Tuning a minibinder against a chemoreceptor zinc-binding domain protein

A tryptophan, with a broad ring for packing and an NH group for hydrogen bonding, stood out at one end of this largely helical site. The target was a chemoreceptor zinc-binding domain-containing protein from Pseudomonadota, or possibly one domain of it, and the binder was a 92-residue helical miniprotein. All structures and binding effects were computed with a model, and none was measured.

Target sequence: MVDNNPSDATHTVESLELAQSVWQQSSVILWNLQLYASLVIEQTELYKQQLKRKSLKATAKSRSGFVSFLEWADQYAAHIAQYHDLLNSDACSYRISLDMYKQLRHALVVQVVSDTRRMQAAANQLSTITGNNFLLNRWVTELIKLIRLDFAQQYH

Starting binder: MSSVRRILELLRSGASSEEIIAAIKAFIIRMGERLARNPELRPEALEIVKEAARILRRIELDAAEGKRPDVRYYERRLLKRFGPKVFDLDDD

The predicted pose of the binder on its target:
């Protein structure tokens, strides 16, 4: 560490333990993002199977009466918010290195890009079957917009 | 309250589909948090989460058609699939 601060003598051990703690918190959140994206995608597969076996009208009512995919999408958005809380914490704002901070932001971008590609692909397949205006496809699109707005605010 | 024991209790007591659905959702969320913190548990416990999600989908579909969960079917499925190993995950 290149530093003129007299308190540098104790920071090396504390900095390593802090970095490990922050990476662990990051890993927990990123894993949950992947899980909830997978659950949203599974709801798409369930709906596709229903359309294949039953009328579109009955299936549409069934999905409008259940909010399980909305619950999983809400969990995804909540974990995005939790990750931003981590990035804005005192630990990430003032105590870890700039390179580590950039790595943490990059890890979120990588996870989100992968998840949104998967969710959008599933929503597009279902939209092809339903002809459009399927609630899940609309929700995934809105989630992607919210994620992009969050990233824009972060880069100002 | 977000455990396999809780789900079994609700099934046995004749709880509403809404209560059972809520309990299964809570179990999935809690297991997601545990698997995130405990990577060594992921292969076995992830299979349990996937099965819970499949049960959830079936109960949601049946409820939309006014059908009640088949208590004996789901009780046997949960006990056979999730027996003592699931309870180990719940009691941490």
């Amino acid at each position: 560490m290149v530093d003129n601060n007299p308190s540098d003598a104790t920071h090396t051990v504390e900095s390593l333990e802090l970095a490990q703690s922050v990476w662990q918190q990051s890993s927990v959140i990123l894993w949950n993002l992947q899980l909830y994206a997978s659950l949203v995608i599974e709801q798409t597969e369930l709906y596709k199977q229903q359309l294949k076996r039953k009328s579109l009208k009955a299936t549409a009512k069934s999905r409008s009466g259940f909010v399980s995919f909305l619950e999983w999408a809400d969990q995804y958005a909540a974990h995005i918010a939790q990750y931003h809380d981590l990035l804005n914490s005192d630990a990430c704002s003032y105590r870890i290195s700039l390179d580590m901070y950039k790595q943490l932001r990059h890890a979120l971008v990588v996870q989100v890009v992968s998840d949104t590609r998967r969710m959008q692909a599933a929503a597009n397949q279902l939209s092809t079957i339903t002809g459009n205006n399927f609630l899940l496809n609309r929700w995934v699109t809105e989630l992607i917009k919210l994620i992009r707005l969050d990233f824009a605010q972060q880069y100002h | 309250m977000s455990s396999v024991r809780r789900i079994l209790e609700l099934l046995r007591s004749g709880a509403s589909s809404e209560e059972i659905i809520a309990a299964i959702k809570a179990f999935i969320i809690r297991m997601g948090e545990r698997l995130a913190r405990n990577p060594e548990l992921r292969p076995e416990a992830l299979e349990i989460v996937k099965e819970a999600a499949r049960i959830l989908r079936r109960i949601e579909l049946d409820a939309a058609e006014g059908k009640r969960p088949d208590v004996r079917y789901y009780e046997r499925r949960l006990l056979k699939r999730f027996g003592p190993k699931v309870f180990d995950l719940d009691d941490d």

That tryptophan was target W31. In the starting model, binder L35, A36 and R42 gathered around it, while binder K25, I28 and I29 lay against another tryptophan, target W72. Along the binder's third helix, R57 touched target L46, E60 hydrogen-bonded to target S68, L61 rested on target Q50, and E65 formed a salt bridge with target K54. Each variant carried one binder mutation, made on the running best and compared with it.

Variant 1. L61→R was disfavored by the calculation. The leucine, on the third helix, had packed against target Q50, but with arginine there the model could not place the binder reliably. Target R53 and K54 lay nearby, so a long, positively charged side chain may have been repelled. The starting design remained the running best.

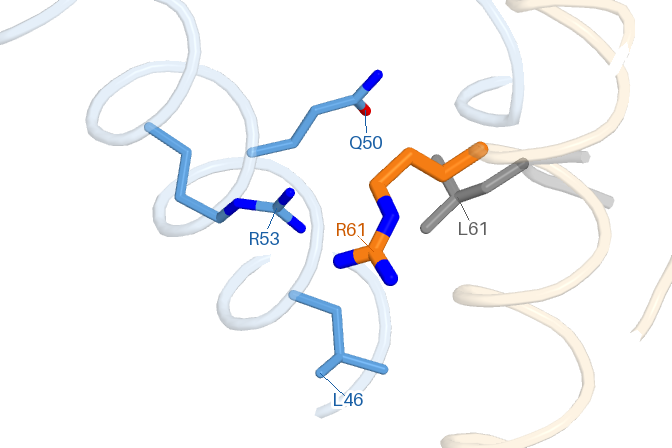
Binder L61→R near target L46, Q50 and R53, with the old side chain in gray, the new one in orange and target residues in blue. The close-ups each come from a single predicted structure, whose polar contacts are dashed; the text counts only contacts that most of the models share.

Variant 2. V71→P was predicted to bind more tightly. Neither residue at this position in the fourth helix made lasting contact with the target. Elsewhere, binder K25 lost its packing on target S68 and W72, and binder L61 left target Q50, so the contacts did not explain the gain. Proline restricts the backbone and may have acted through the binder's own shape. This variant became the running best.

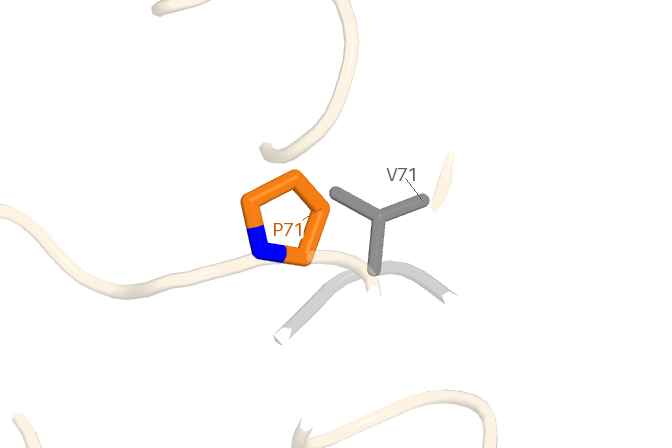
Binder V71→P, with no target residue close enough to be drawn.

Variant 3. L61→R, now on the proline-containing design, was strongly disfavored. Here the leucine had rested against target G65, and arginine again left the complex without a dependable arrangement. The same response in both backgrounds suggested that the charge or length of arginine suited this spot poorly. Leucine stayed.

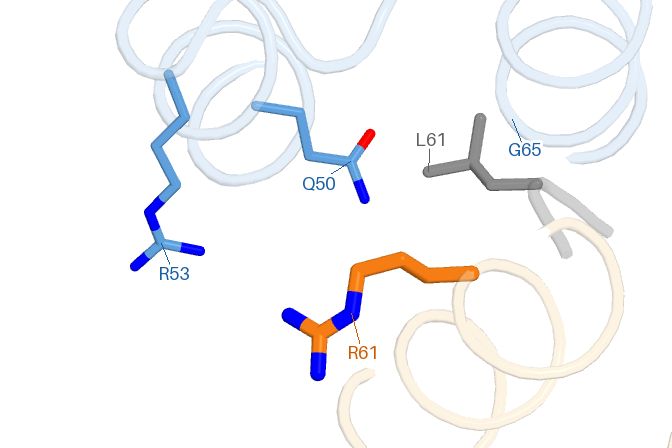
Binder L61→R with target Q50, R53 and G65.

Variant 4. R37→K, in the second helix, was predicted to be very harmful. Arginine had packed on target V28, which lysine only grazed. Binder E60 also lost packing on target S68, although binder K25 regained target W72 and the backbone of binder A53 formed a hydrogen bond with target Q43. These mixed shifts did not readily account for so large a drop, but they showed that keeping the charge was no guarantee. The mutation was dropped.

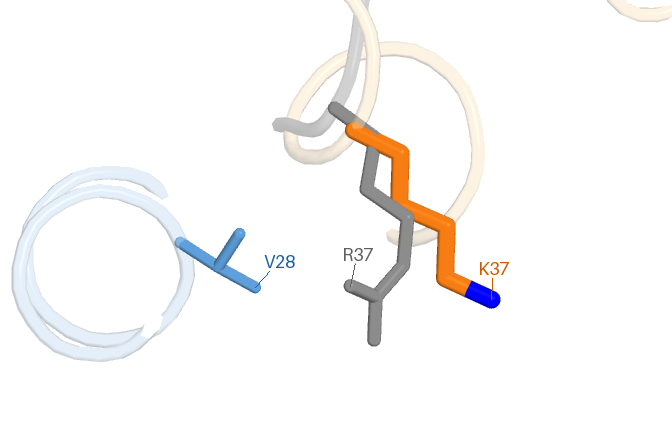
Binder R37→K beside target V28.

Variant 5. The calculation strongly disfavored E60→M. This third-helix glutamate had packed on target V67 and S68 and hydrogen-bonded to both the side chain and the backbone of that serine. With methionine, no trustworthy binding pose emerged. Methionine offers similar reach but no carboxylate, so the loss of those hydrogen bonds was the likely cause. Glutamate was retained.

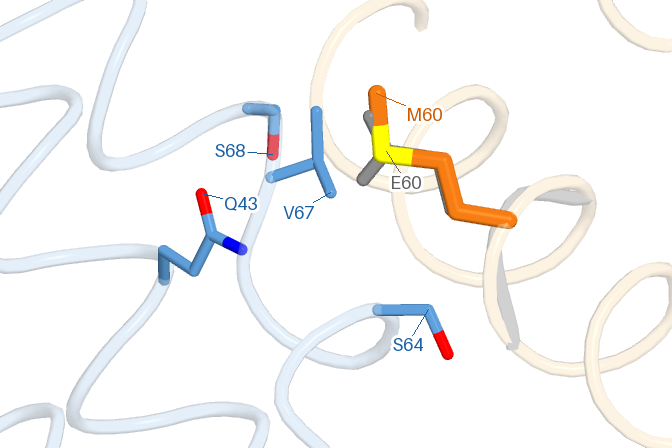
Binder E60→M, laid onto the earlier design's pose, with target Q43, S64, V67 and S68.

Variant 6. L35→A was predicted to be helpful. The leucine, in the second helix, had only skimmed target W31, whereas the smaller alanine packed against it. Binder K25 also settled on target S68 and W72 and formed a salt bridge with target E71. In exchange, binder I29, A36 and R37 lost their packing on target Q75, W31 and V28, respectively. Removing bulk probably let the helix sit more snugly against the tryptophan. The alanine joined P71 in the running best.

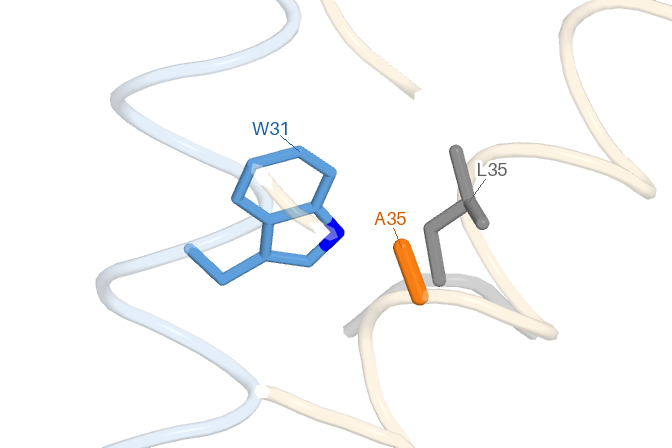
Binder L35→A beside target W31.

Variant 7. With A35→M, the binder was predicted to bind more weakly. Methionine still packed on target W31, and binder I29 and R37 recovered their contacts with target Q75 and V28. However, the hydrogen bond from the binder G32 backbone to target W31 disappeared, as did the one from binder R42 to target S27 and the salt bridge from binder K25 to target E71. Like leucine, methionine seemed too large to allow a close approach, and alanine was kept.

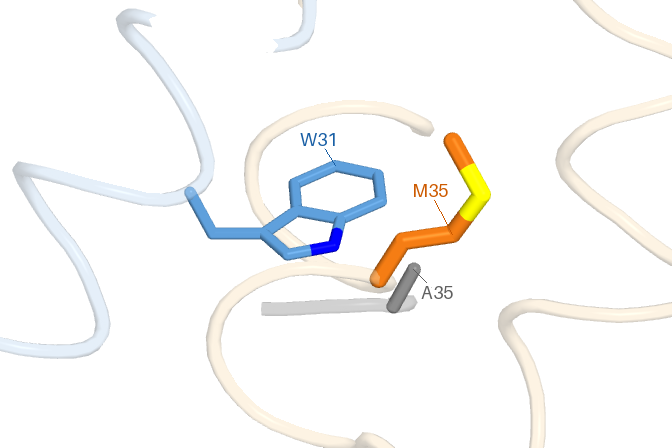
Binder A35→M beside target W31.

Variant 8. R57→V was predicted to be harmless, though no improvement. The arginine, on the third helix, had packed on target L46 and Y47 and hydrogen-bonded to the tyrosine. Valine gave up that bond but packed on target Q43, L46 and Y47, while binder L61 also reached the tyrosine. The hydrogen bond thus appeared dispensable, or was offset by the new packing. The running best did not change.

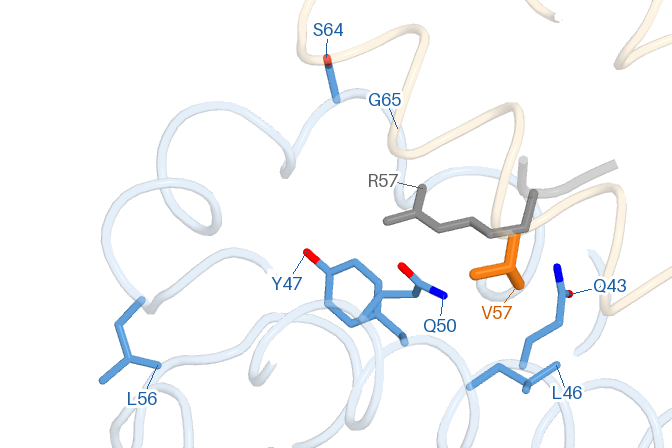
Binder R57→V among target residues including Q43, L46, Y47 and Q50.

Variant 9. L61→I left predicted binding about the same. Isoleucine packed on target Q50 as leucine had. Binder E60 gained contact with target S64, and binder A45 lost contact with target W31. The position seemed indifferent to where a hydrophobic side chain branched, and the mutation was not carried forward.

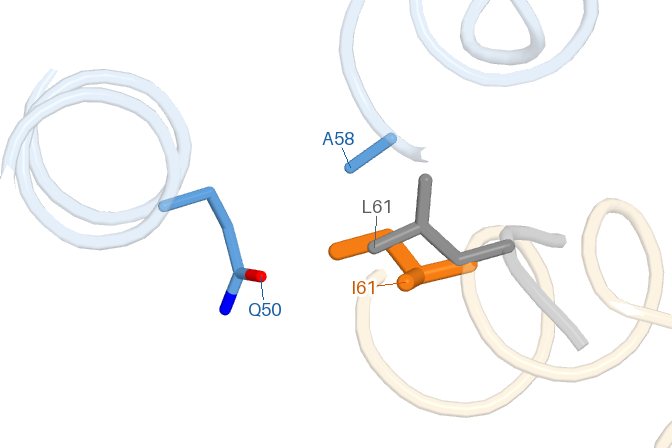
Binder L61→I with target Q50 and A58.

Variant 10. K25→S was predicted to bind much more weakly. From the second helix, lysine had stretched across target S68, E71 and W72 and paired its charge with the glutamate. Serine made only glancing contact with target E71 and W72. Binder L56 picked up target W72, and binder E60 hydrogen-bonded to the target S68 backbone, but binder R58 came close to the like-charged target R53 and binder A45 left target W31. Serine was probably too short to supply either the packing or the polar link, so lysine stayed.

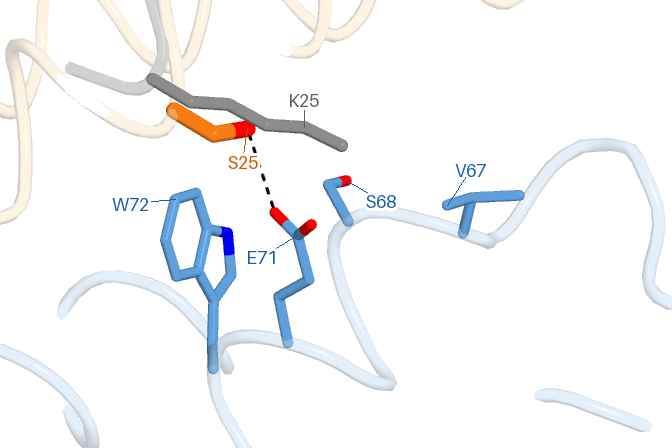
Binder K25→S with target V67, S68, E71 and W72.

Variant 11. The calculation was essentially neutral toward L61→S. Serine traded leucine's packing on target Q50 for light contact with target Q50, K54 and S64, while binder R57 and E60 gained packing on target Q50 and G65, respectively. Since a small polar residue was tolerated, the earlier arginine results probably reflected what arginine brought more than the removal of leucine. The running best stood.

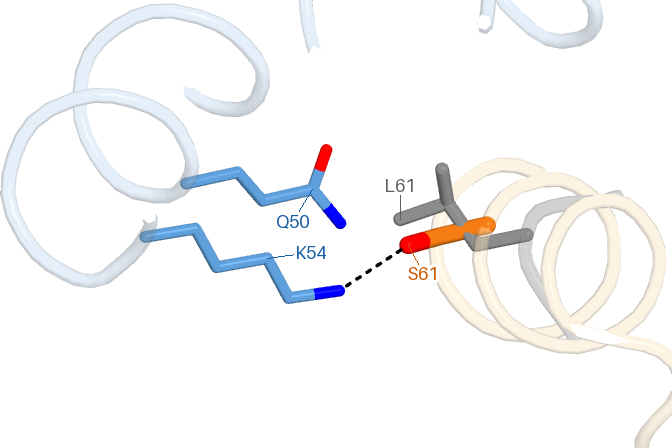
Binder L61→S near target Q50 and K54.

Variant 12. R57→G was favored by the calculation. Glycine surrendered arginine's packing and its hydrogen bond to target Y47, and merely brushed target Q43, L46 and Y47. Binder L46 gained packing on target Q34, and binder E60 on target G65, while binder A36 left target V28 and binder R54 left target L46. Removing the side chain may have let the third helix settle in a way that neither arginine nor valine allowed. With P71, A35 and now G57, this variant became the running best.

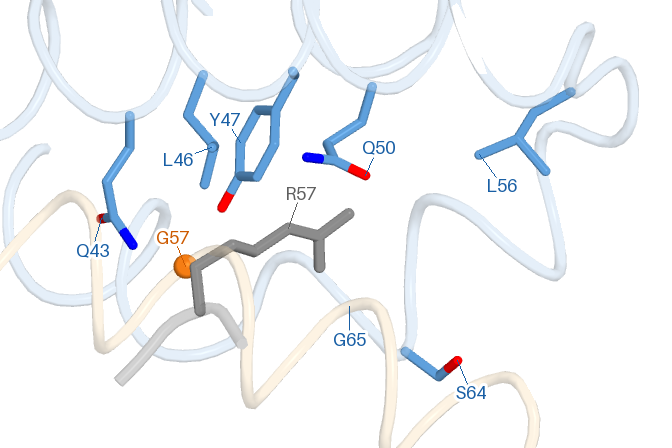
Binder R57→G among target residues including Q43, L46, Y47 and Q50.

Variant 13. K25→Y made little predicted difference. Lysine had hydrogen-bonded to target S68, packed on target S68 and W72, and formed a salt bridge with target E71. Tyrosine instead hydrogen-bonded to the glutamate and packed on both it and the tryptophan. Binder K50 gained contact with target S38, and the binder A53 backbone bonded to target Q43. Taken with the serine result, this suggested that reach and a polar tip mattered more than positive charge. Lysine was kept.

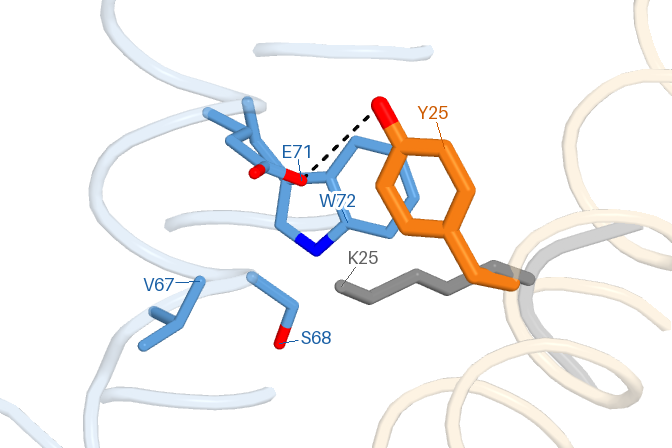
Binder K25→Y with target V67, S68, E71 and W72.

Variant 14. R54→K was predicted to be neither helpful nor harmful. The third-helix arginine had formed a salt bridge with target E42, whereas lysine lay only loosely against target E42 and L46. Binder L46 and E60 also lost their packing on target Q34 and G65. The salt bridge appeared to contribute little, perhaps because binder K50 paired with the same glutamate in the running best. The mutation was not adopted.

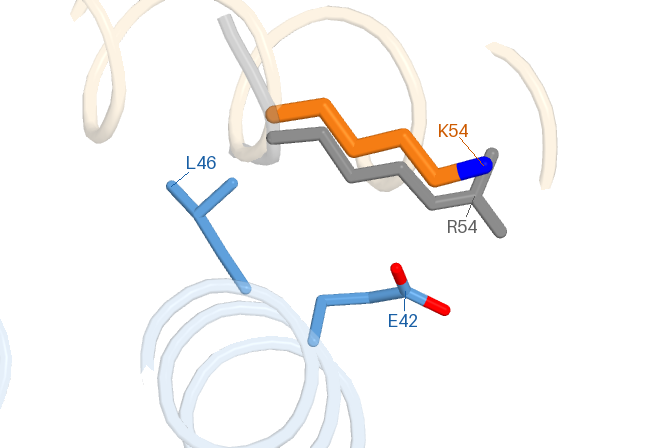
Binder R54→K near target E42 and L46.

Variant 15. R42→G was strongly disfavored by the calculation. This third-helix arginine had lain on target W31 and hydrogen-bonded to target S27, while glycine scarcely reached the tryptophan. Binder A36 gained packing on target V28 and W31, but the hydrogen bonds from binder G32 to target W31 and from binder K25 to target S68 were lost, along with the packing of binder I28 on target L39. The arginine likely helped hold the whole interface in register, although glycine may also have loosened the helix. Arginine stayed.

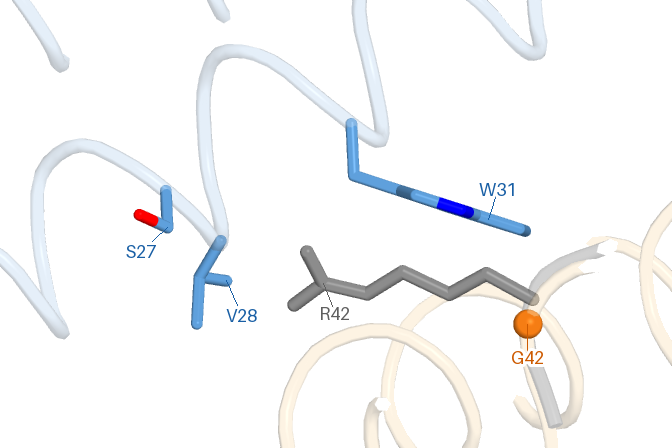
Binder R42→G with target S27, V28 and W31.

The best design overall was variant 12, combining L35→A, R57→G and V71→P. It was predicted to bind far more tightly than the starting design, and its interface was modelled with confidence.

Final binder: MSSVRRILELLRSGASSEEIIAAIKAFIIRMGERAARNPELRPEALEIVKEAARILGRIELDAAEGKRPDPRYYERRLLKRFGPKVFDLDDD

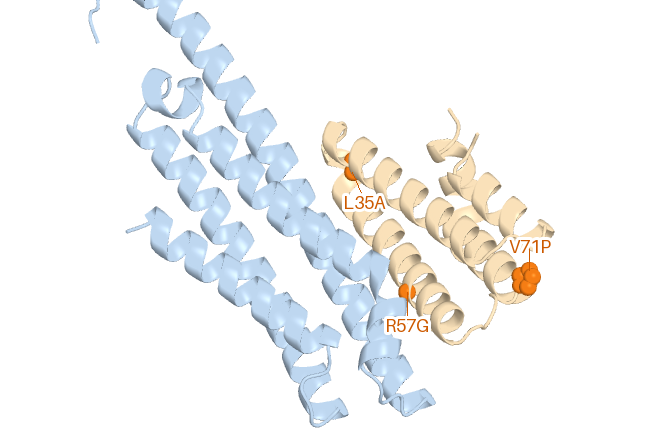
The whole final complex, with the target in pale blue, the binder in pale orange and the side chains that differ from the start as orange spheres.

For this target, the predictions favored a close fit around target W31: a small alanine at binder position 35, the binder G32 backbone within hydrogen-bonding reach, and binder R42 covering the ring while bonding to target S27. Around target S68, E71 and W72, they favored glutamate at binder position 60 and a long side chain with a polar tip, lysine or tyrosine, at 25. Binder I28, L46 and V49 added hydrophobic packing around target L35, L39 and the tryptophans, though these positions were never varied.

Glycine was preferred at binder position 57, facing target L46 and Y47. Proline at 71 and arginine at 37 were also preferred, for reasons the contacts left unclear. Position 54 accepted arginine or lysine, and 61 accepted leucine, isoleucine or serine. The changes to avoid, by these predictions, were added bulk at 35, arginine at 61, lysine at 37, methionine at 60, and cutting back the side chain at 25 or 42.